How does a protein grip a surface where a greasy, proline-rich loop lies among charged and polar side chains? It has to cover the nonpolar atoms without stranding a charge or a hydrogen-bonding group away from water. That is the problem posed by this site on a Burkholderiales (S)-ureidoglycine aminohydrolase cupin domain-containing protein.

The target sequence: MSIQIVHSSSTTNDLTNKGMVPVPLSEPACQIAALEVKVRERLDCKTGIWECSPGRFERQSASGEVMHILCGSGEFAARDGTVYAFKSGDTLFFPPDTYGTWTIQETLRKVYVLI

The starting binder, a nanobody, numbered sequentially along its chain: QVQLVESGGGSVQAGGSLRLSCAASGSTSSIYVMGWFRQAPGKEREGVAALNVARGTTYYADSVKGRFTVSLDNAKNTVYLQMNSLKPEDTALYYCAAVEPLPKYSKDRMPLKYWGQGTQVTVSA

Here is the predicted structure of the unmutated complex.
């Protein structure tokens, strides 16, 4: 079984348009694109490259998530009132059941793994 | 509990129009956003349009903006998707979905908790 490689993850044009975010909070709604990578024997773990245009929306995943920010910037406002700012080069580690609001300031691209 | 019943799908020629309906019943007062998704063969589901129930604000994917309109009839608890200037690439199974305020203990991998069974839209060249 071969290793899968996404070359030049930060700049690749291989992302597929996924429409708007599910629960937008700003106009125009954030538009997303993604390249999902299916890892053999762990198809239950969603991984890939994800990109989102500026705006605000609600995080709608119950999964834990590891995210490395390749490009762009933003903030995550957690339900407890804490605001986490991040930018290119940062890595975020979300435990399961982390809910709140994304604010994307500059078009954000990330590598993600849902855990 | 909320139940969603979709209707209005069908076949139409390119350039034509269709209107999809999604009737909501049950505990509908807890619904925060109602929206439309679609899934074409061999593709992942994508968000098409949404409506914030309380504020009436509407949102659209760039691919449908200017052609599709989402609206709400509060008296009938029904959300509509008016689809104009249809193209073959709009061919897909269209789902209505609804969200309560941020679910804390959902096992659903999608952010939307309530889903309809889908209605097929086919646009021929």
């Amino acid at each position: 079984m071969s290793i899968q490689i996404v070359h030049s993850s930060s700049t690749t044009n291989d992302l597929t348009n996924k429409g708007m975010v599910p629960v937008p909070l700003s106009e125009p709604a954030c538009q997303i694109a993604a390249l999902e990578v299916k890892v053999r024997e762990r198809l239950d773990c969603k991984t890939g490259i994800w990109e989102c245009s500026p705006g605000r929306f609600e995080r709608q995943s119950a999964s834990g998530e590891v995210m490395h920010i390749l490009c762009g910037s933003g903030e995550f406002a957690a339900r407890d009132g804490t605001v986490y700012a991040f930018k290119s080069g940062d890595t975020l580690f979300f435990p399961p059941d982390t809910y709140g609001t994304w604010t994307i300031q500059e078009t954000l691209r990330k590598v993600y793994v849902l855990i | 509990q909320v139940q969603l019943v979709e209707s209005g799908g069908g076949s139409v020629q390119a350039g034509g129009s269709l209107r999809l309906s999604c009737a909501a019943s049950g505990s509908t007062s807890s619904i925060y956003v109602m929206g439309w998704f679609r899934q074409a063969p061999g593709k992942e589901r994508e968000g098409v349009a949404a409506l914030n129930v309380a504020r009436g604000t509407t949102y659209y994917a760039d691919s449908v903006k200017g052609r599709f309109t989402v609206s709400l009839d509060n008296a009938k608890n029904t959300v509509y998707l008016q689809m104009n200037s249809l193209k073959p690439e709009d061919t897909a199974l269209y789902y209505c979905a609804a969200v309560e305020p941020l679910p804390k203990y959902s096992k659903d991998r999608m952010p939307l908790k309530y889903w309809g069974q889908g209605t097929q839209v086919t646009v021929s060249a």

All structures and binding effects here come from computer prediction, and none from the bench.

At the start, binder framework residues lie along target K18 to P22 and hydrogen-bond to target Q31. In CDR2, Y59 covers target M20, P24, S26, E27 and A29, while CDR3 reaches target V23, Q60 and R79. Each candidate is compared with the template, the best design so far. Edits always refer to the binder.

Q: What happens with T58A in CDR2 and R109P in CDR3?

A: Predicted binding is reduced, and no reliable pose emerges. T58 only grazes target E27 in the template, and R109 has no steady partner, so the contacts do not explain the loss. Neither edit is kept.

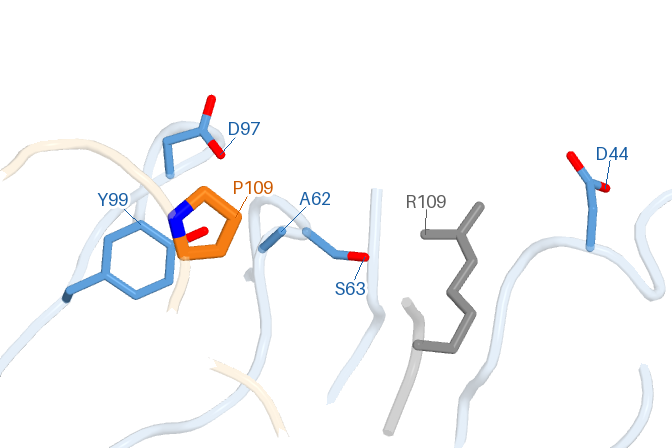
R109P laid onto the template's pose near target D97 and Y99, with the old side chain gray, the new one orange and target residues blue. Only one of the repeated predictions is pictured each time, with dashes for its possible hydrogen bonds; the text follows the consensus of the predictions, so the two can differ.

Q: What about V33Y in CDR1 with K107R in CDR3?

A: Predicted binding is improved, and this becomes the template. V33 hardly reaches target P22 and V23, whereas Y33 rests on V23 and hydrogen-bonds to the backbone of P24. A ring tipped with a hydroxyl plausibly suits a nonpolar loop with exposed backbone. Position 107 has no steady contact either way, though the edits are not tested separately.

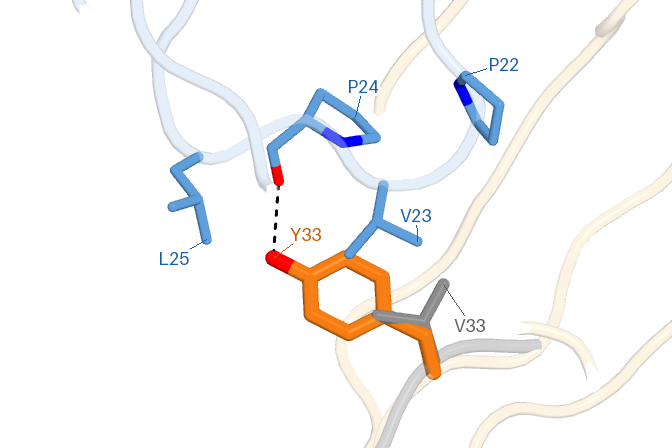
V33Y beside target P22, V23, P24 and L25.

Q: How does T58I/S106L fare?

A: It brings a large predicted loss and is dropped. The two small hydroxyl residues, in CDR2 and CDR3, only brush target E27 and R79, respectively. Greasy replacements may suit those charged neighbors poorly, but without a dependable pose that is a guess.

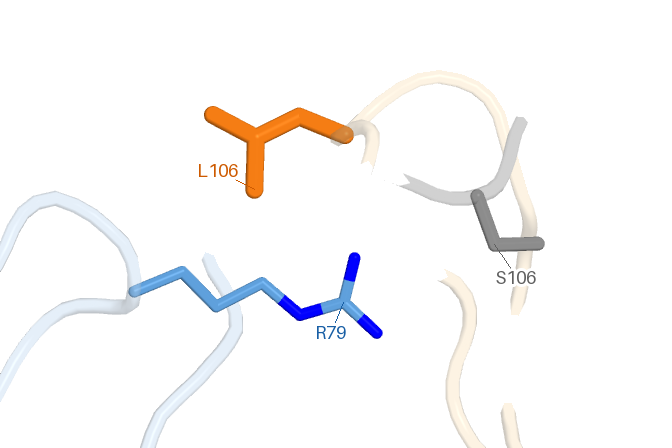
S106L laid onto the template's pose near target R79.

Q: What does D108G/P111L do in CDR3?

A: Computed binding goes up sharply, and both edits are carried forward. P111 merely skims target Q60, while L111 packs against both Q60 and Y99. D108 has no steady contact, and G108 lies lightly against target E58 and Y99 to T101. Binder Y59 also gains target L25. Leucine probably buries more surface, and removing an acid near E58 may help too.

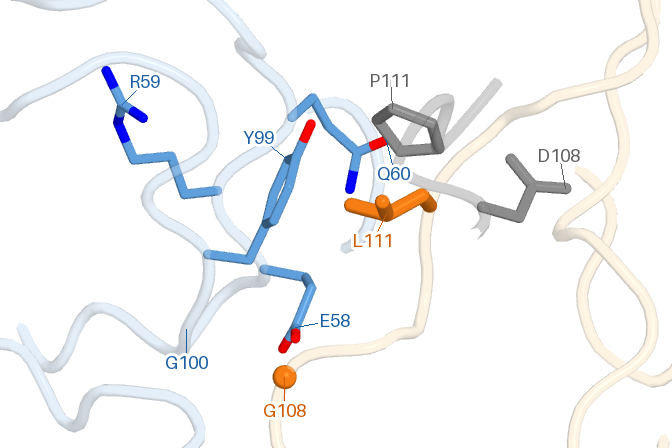
D108G and P111L with target E58, Q60 and Y99.

Q: And L111G/L112I, in the same loop?

A: Predicted binding is greatly reduced, so the template stays. G111 loses target Y99 and scarcely meets Q60. I112 keeps the backbone hydrogen bond to Q60 but sits on target P22 instead of V23. The pose shifts, and binder Y59 leaves target L25 and S26. Despite new contacts elsewhere, the leucine pair seems to seat the loop better.

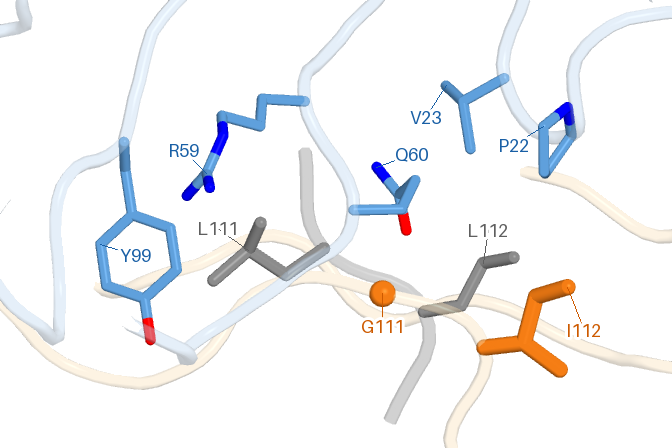
L111G and L112I with target P22, V23, Q60 and Y99.

Q: What follows from Y33D/L112N?

A: The pair is computed to be strongly unfavorable, yields no trustworthy pose, and is set aside. In the template, both Y33 and L112 lean on target V23. Aspartate and asparagine are short and polar, and would probably give up water there for little in return.

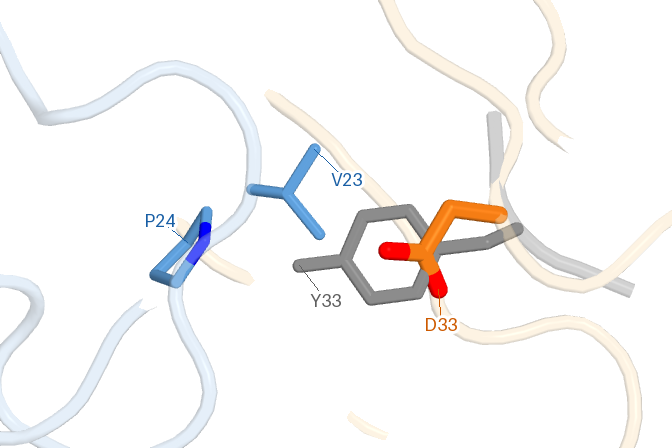
Y33D laid onto the template's pose at target V23 and P24.

Q: How about G108I/L111E?

A: Computed binding goes down, and the template stands. I108 leaves the target patch around E58 and Y99 and just grazes R79. E111 loses Y99 and most of its contact with Q60. Binder R109 gains a hydrogen bond to target Y99, but binder Y59 and M110 both lose target L25. Glutamate is probably a poor substitute for leucine's nonpolar surface.

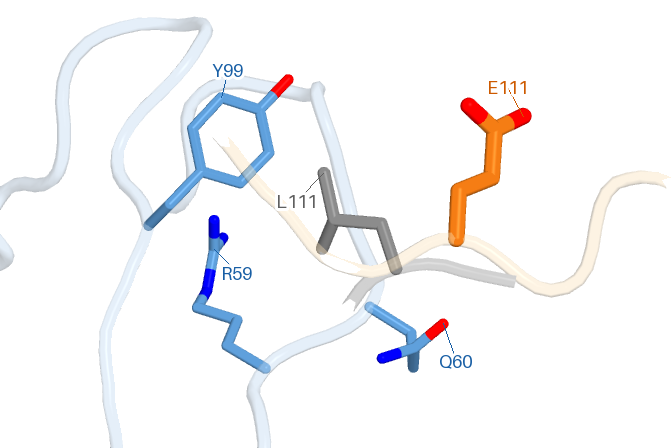
L111E beside target R59, Q60 and Y99.

Q: What comes of A50G/R55K in CDR2?

A: The result is a predicted gain and a new template. A50 packs against target P24, while G50 only brushes M20; position 55 gives up a faint contact with target L25. The gains lie elsewhere, as binder V99, L102 and Y105 settle on target V23, Y99 and R79, respectively, although Y33 loses its hydrogen bond. Removing a methyl group may let the surfaces reseat.

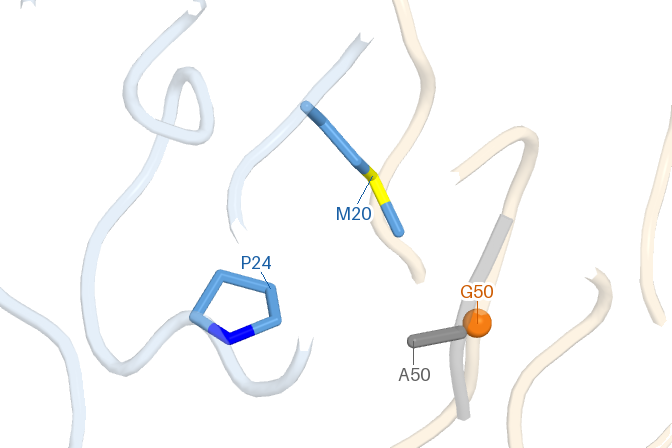
A50G near target M20 and P24.

Q: What is the effect of Y105Q/L112F in CDR3?

A: Predicted binding is reduced, and neither edit stays. Q105 loses the tyrosine's contact with target R79. F112 still covers target P22 and V23 but lacks the backbone hydrogen bond to Q60, and binder R109 no longer packs on target E58 or R79. The larger ring may displace the loop.

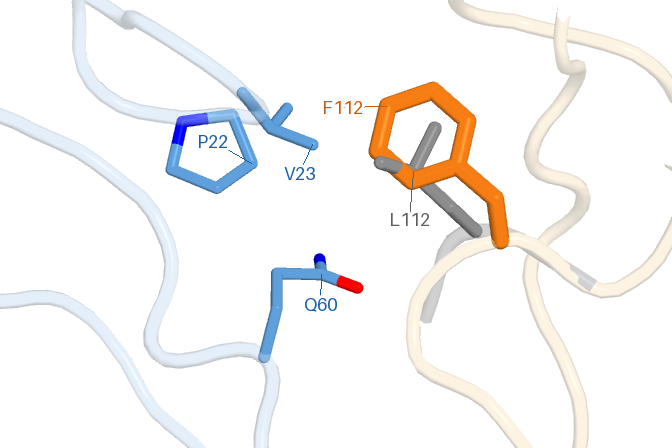
L112F with target P22, V23 and Q60.

Q: Where does Y33L/V99P lead?

A: It leads to a large predicted loss, with no credible pose, and is discarded. Y33 and CDR3's V99 both rest on target V23 in the template, and Y33 also covers P24. Leucine lacks the flat ring, and proline may distort the base of CDR3; either could be responsible.

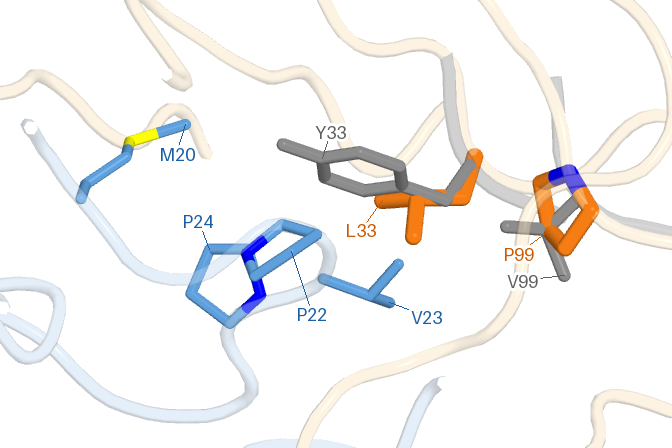
Y33L and V99P laid onto the template's pose along target M20 and P22 to P24.

Q: And G50T/L111Y?

A: Computed binding goes down steeply, again without a reliable pose, so the template remains. Both edits add bulk. Threonine may crowd the approach to target M20 and P24, and tyrosine may not fit where leucine meets target Q60 and Y99.

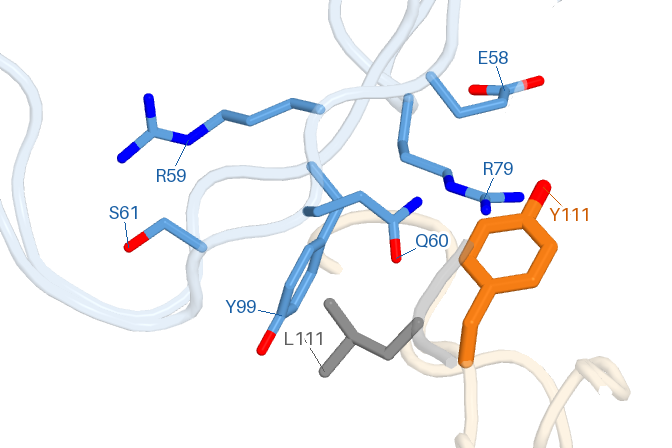
L111Y laid onto the template's pose near target Q60, R79 and Y99.

Q: What does Y32G in CDR1 do together with V99I?

A: The combination is computed to be highly unfavorable and is not kept. G32 loses a light touch on target L25, and I99, though larger than valine, no longer holds target V23. Binder L102, Y105 and R109 also lose packing contacts, which suggests that CDR3 as a whole is disturbed.

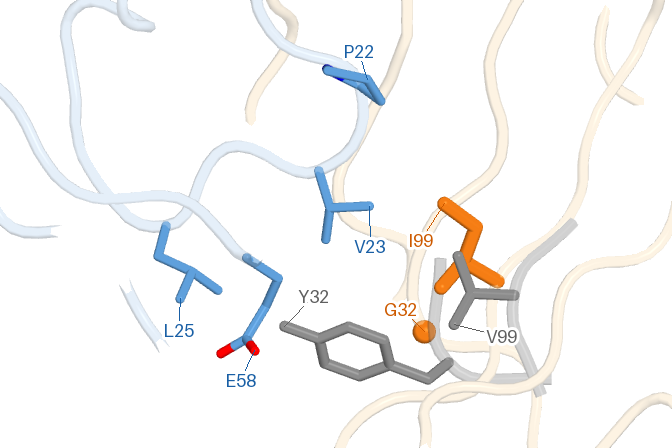
Y32G and V99I with target P22, V23, L25 and E58.

Q: What if Y33V/R107K restores two starting residues?

A: Predicted binding is much reduced, no convincing pose is found, and the template holds. Y33 covers target V23 and P24, while R107 only skims target R79. The tyrosine is thus the likelier contributor, although the two positions again change together.

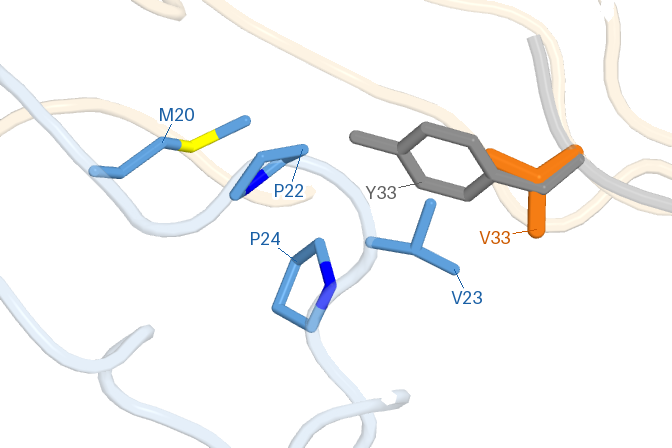
Y33V laid onto the template's pose along target M20 and P22 to P24.

Q: How does T57W/R109E turn out?

A: It gives a predicted loss and is left behind. In CDR2, W57 loses the threonine's contact with target E27. Reversing the charge at 109 trades a salt bridge with target E58 for one with R79, and the framework bridge from binder E44 to target K18 disappears. A new ion pair need not mean a better interface.

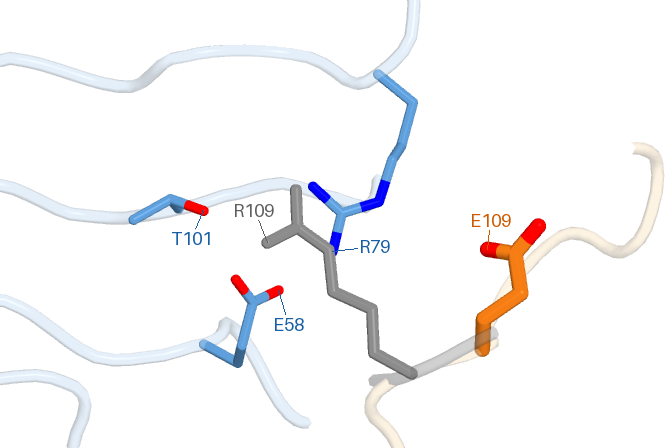
R109E with target E58, R79 and T101.

Q: What about R109P/M110L?

A: Predicted binding is improved, and both edits enter the template. P109 gives up the salt bridge to target E58 and packs against R79 and Y99. L110 keeps methionine's contacts with E58 and Q60 and adds a backbone hydrogen bond to E58, while binder R107 gains one to target R79. These apparently outweigh lost contacts at binder E44, L102 and Y105. Proline may steady the loop, yet R109P was also part of the first candidate's loss, so its surroundings or companion edit seem to matter.

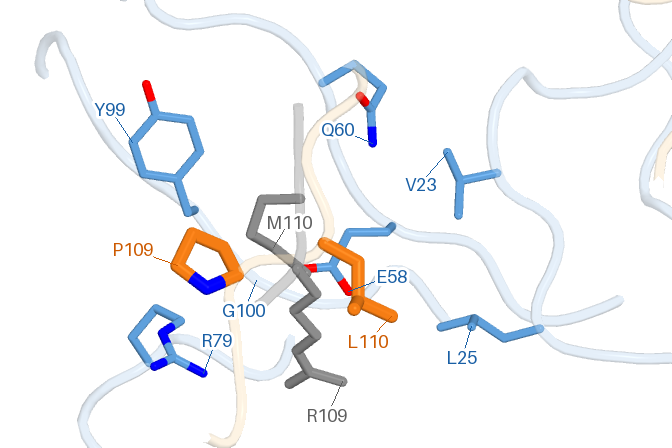
R109P and M110L with target E58, Q60, R79 and Y99.

Q: What does R107Q/L110Y do?

A: Predicted binding is essentially unchanged, and the template is retained. Q107 keeps the backbone hydrogen bond to target R79. Y110 keeps those to target E58 and Q60 and still packs on E58. Bonds made through the main chain can survive a change of side chain, which probably explains the tolerance.

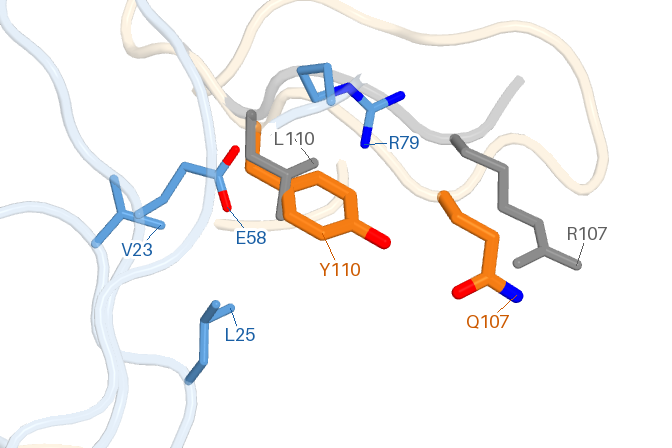
R107Q and L110Y with target V23, L25, E58 and R79.

The best design overall carries V33Y/A50G/R55K/K107R/D108G/R109P/M110L/P111L. Its predicted binding is far better than the start's, and its interface is modelled with confidence.

The final sequence: QVQLVESGGGSVQAGGSLRLSCAASGSTSSIYYMGWFRQAPGKEREGVAGLNVAKGTTYYADSVKGRFTVSLDNAKNTVYLQMNSLKPEDTALYYCAAVEPLPKYSRGPLLLKYWGQGTQVTVSA

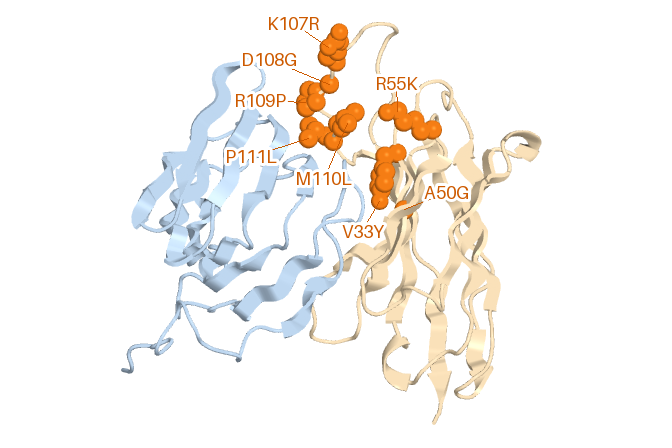
The final complex, with the target pale blue, the binder pale orange and side chains that differ from the start as orange spheres.

So what does this target want? Since edits came in pairs, the preferences at single positions are inferences. The predictions favor nonpolar cover for target P22, V23 and P24, supplied by binder Y33, V99 and L112, with framework F37 alongside and a tiny residue at 50. Binder Y59 across the target loop and the hydrogen bonds from binder G47, Y60 and D62 to target M20 and Q31 persist from start to finish, though none of these residues is edited.

In CDR3, the predictions favor leucine at 111 against target Q60 and Y99, glycine at 108 and, in this setting, proline at 109. Backbone hydrogen bonds from 107, 108, 110 and 112 tie the loop to target R79, E58 and Q60, and 107 and 110 allow some choice of side chain. The predictions argue against short polar residues over target V23, against glycine, glutamate or tyrosine at 111, against added bulk at 50, 99 or 112, and against replacing the threonines at binder 57 and 58 with nonpolar side chains.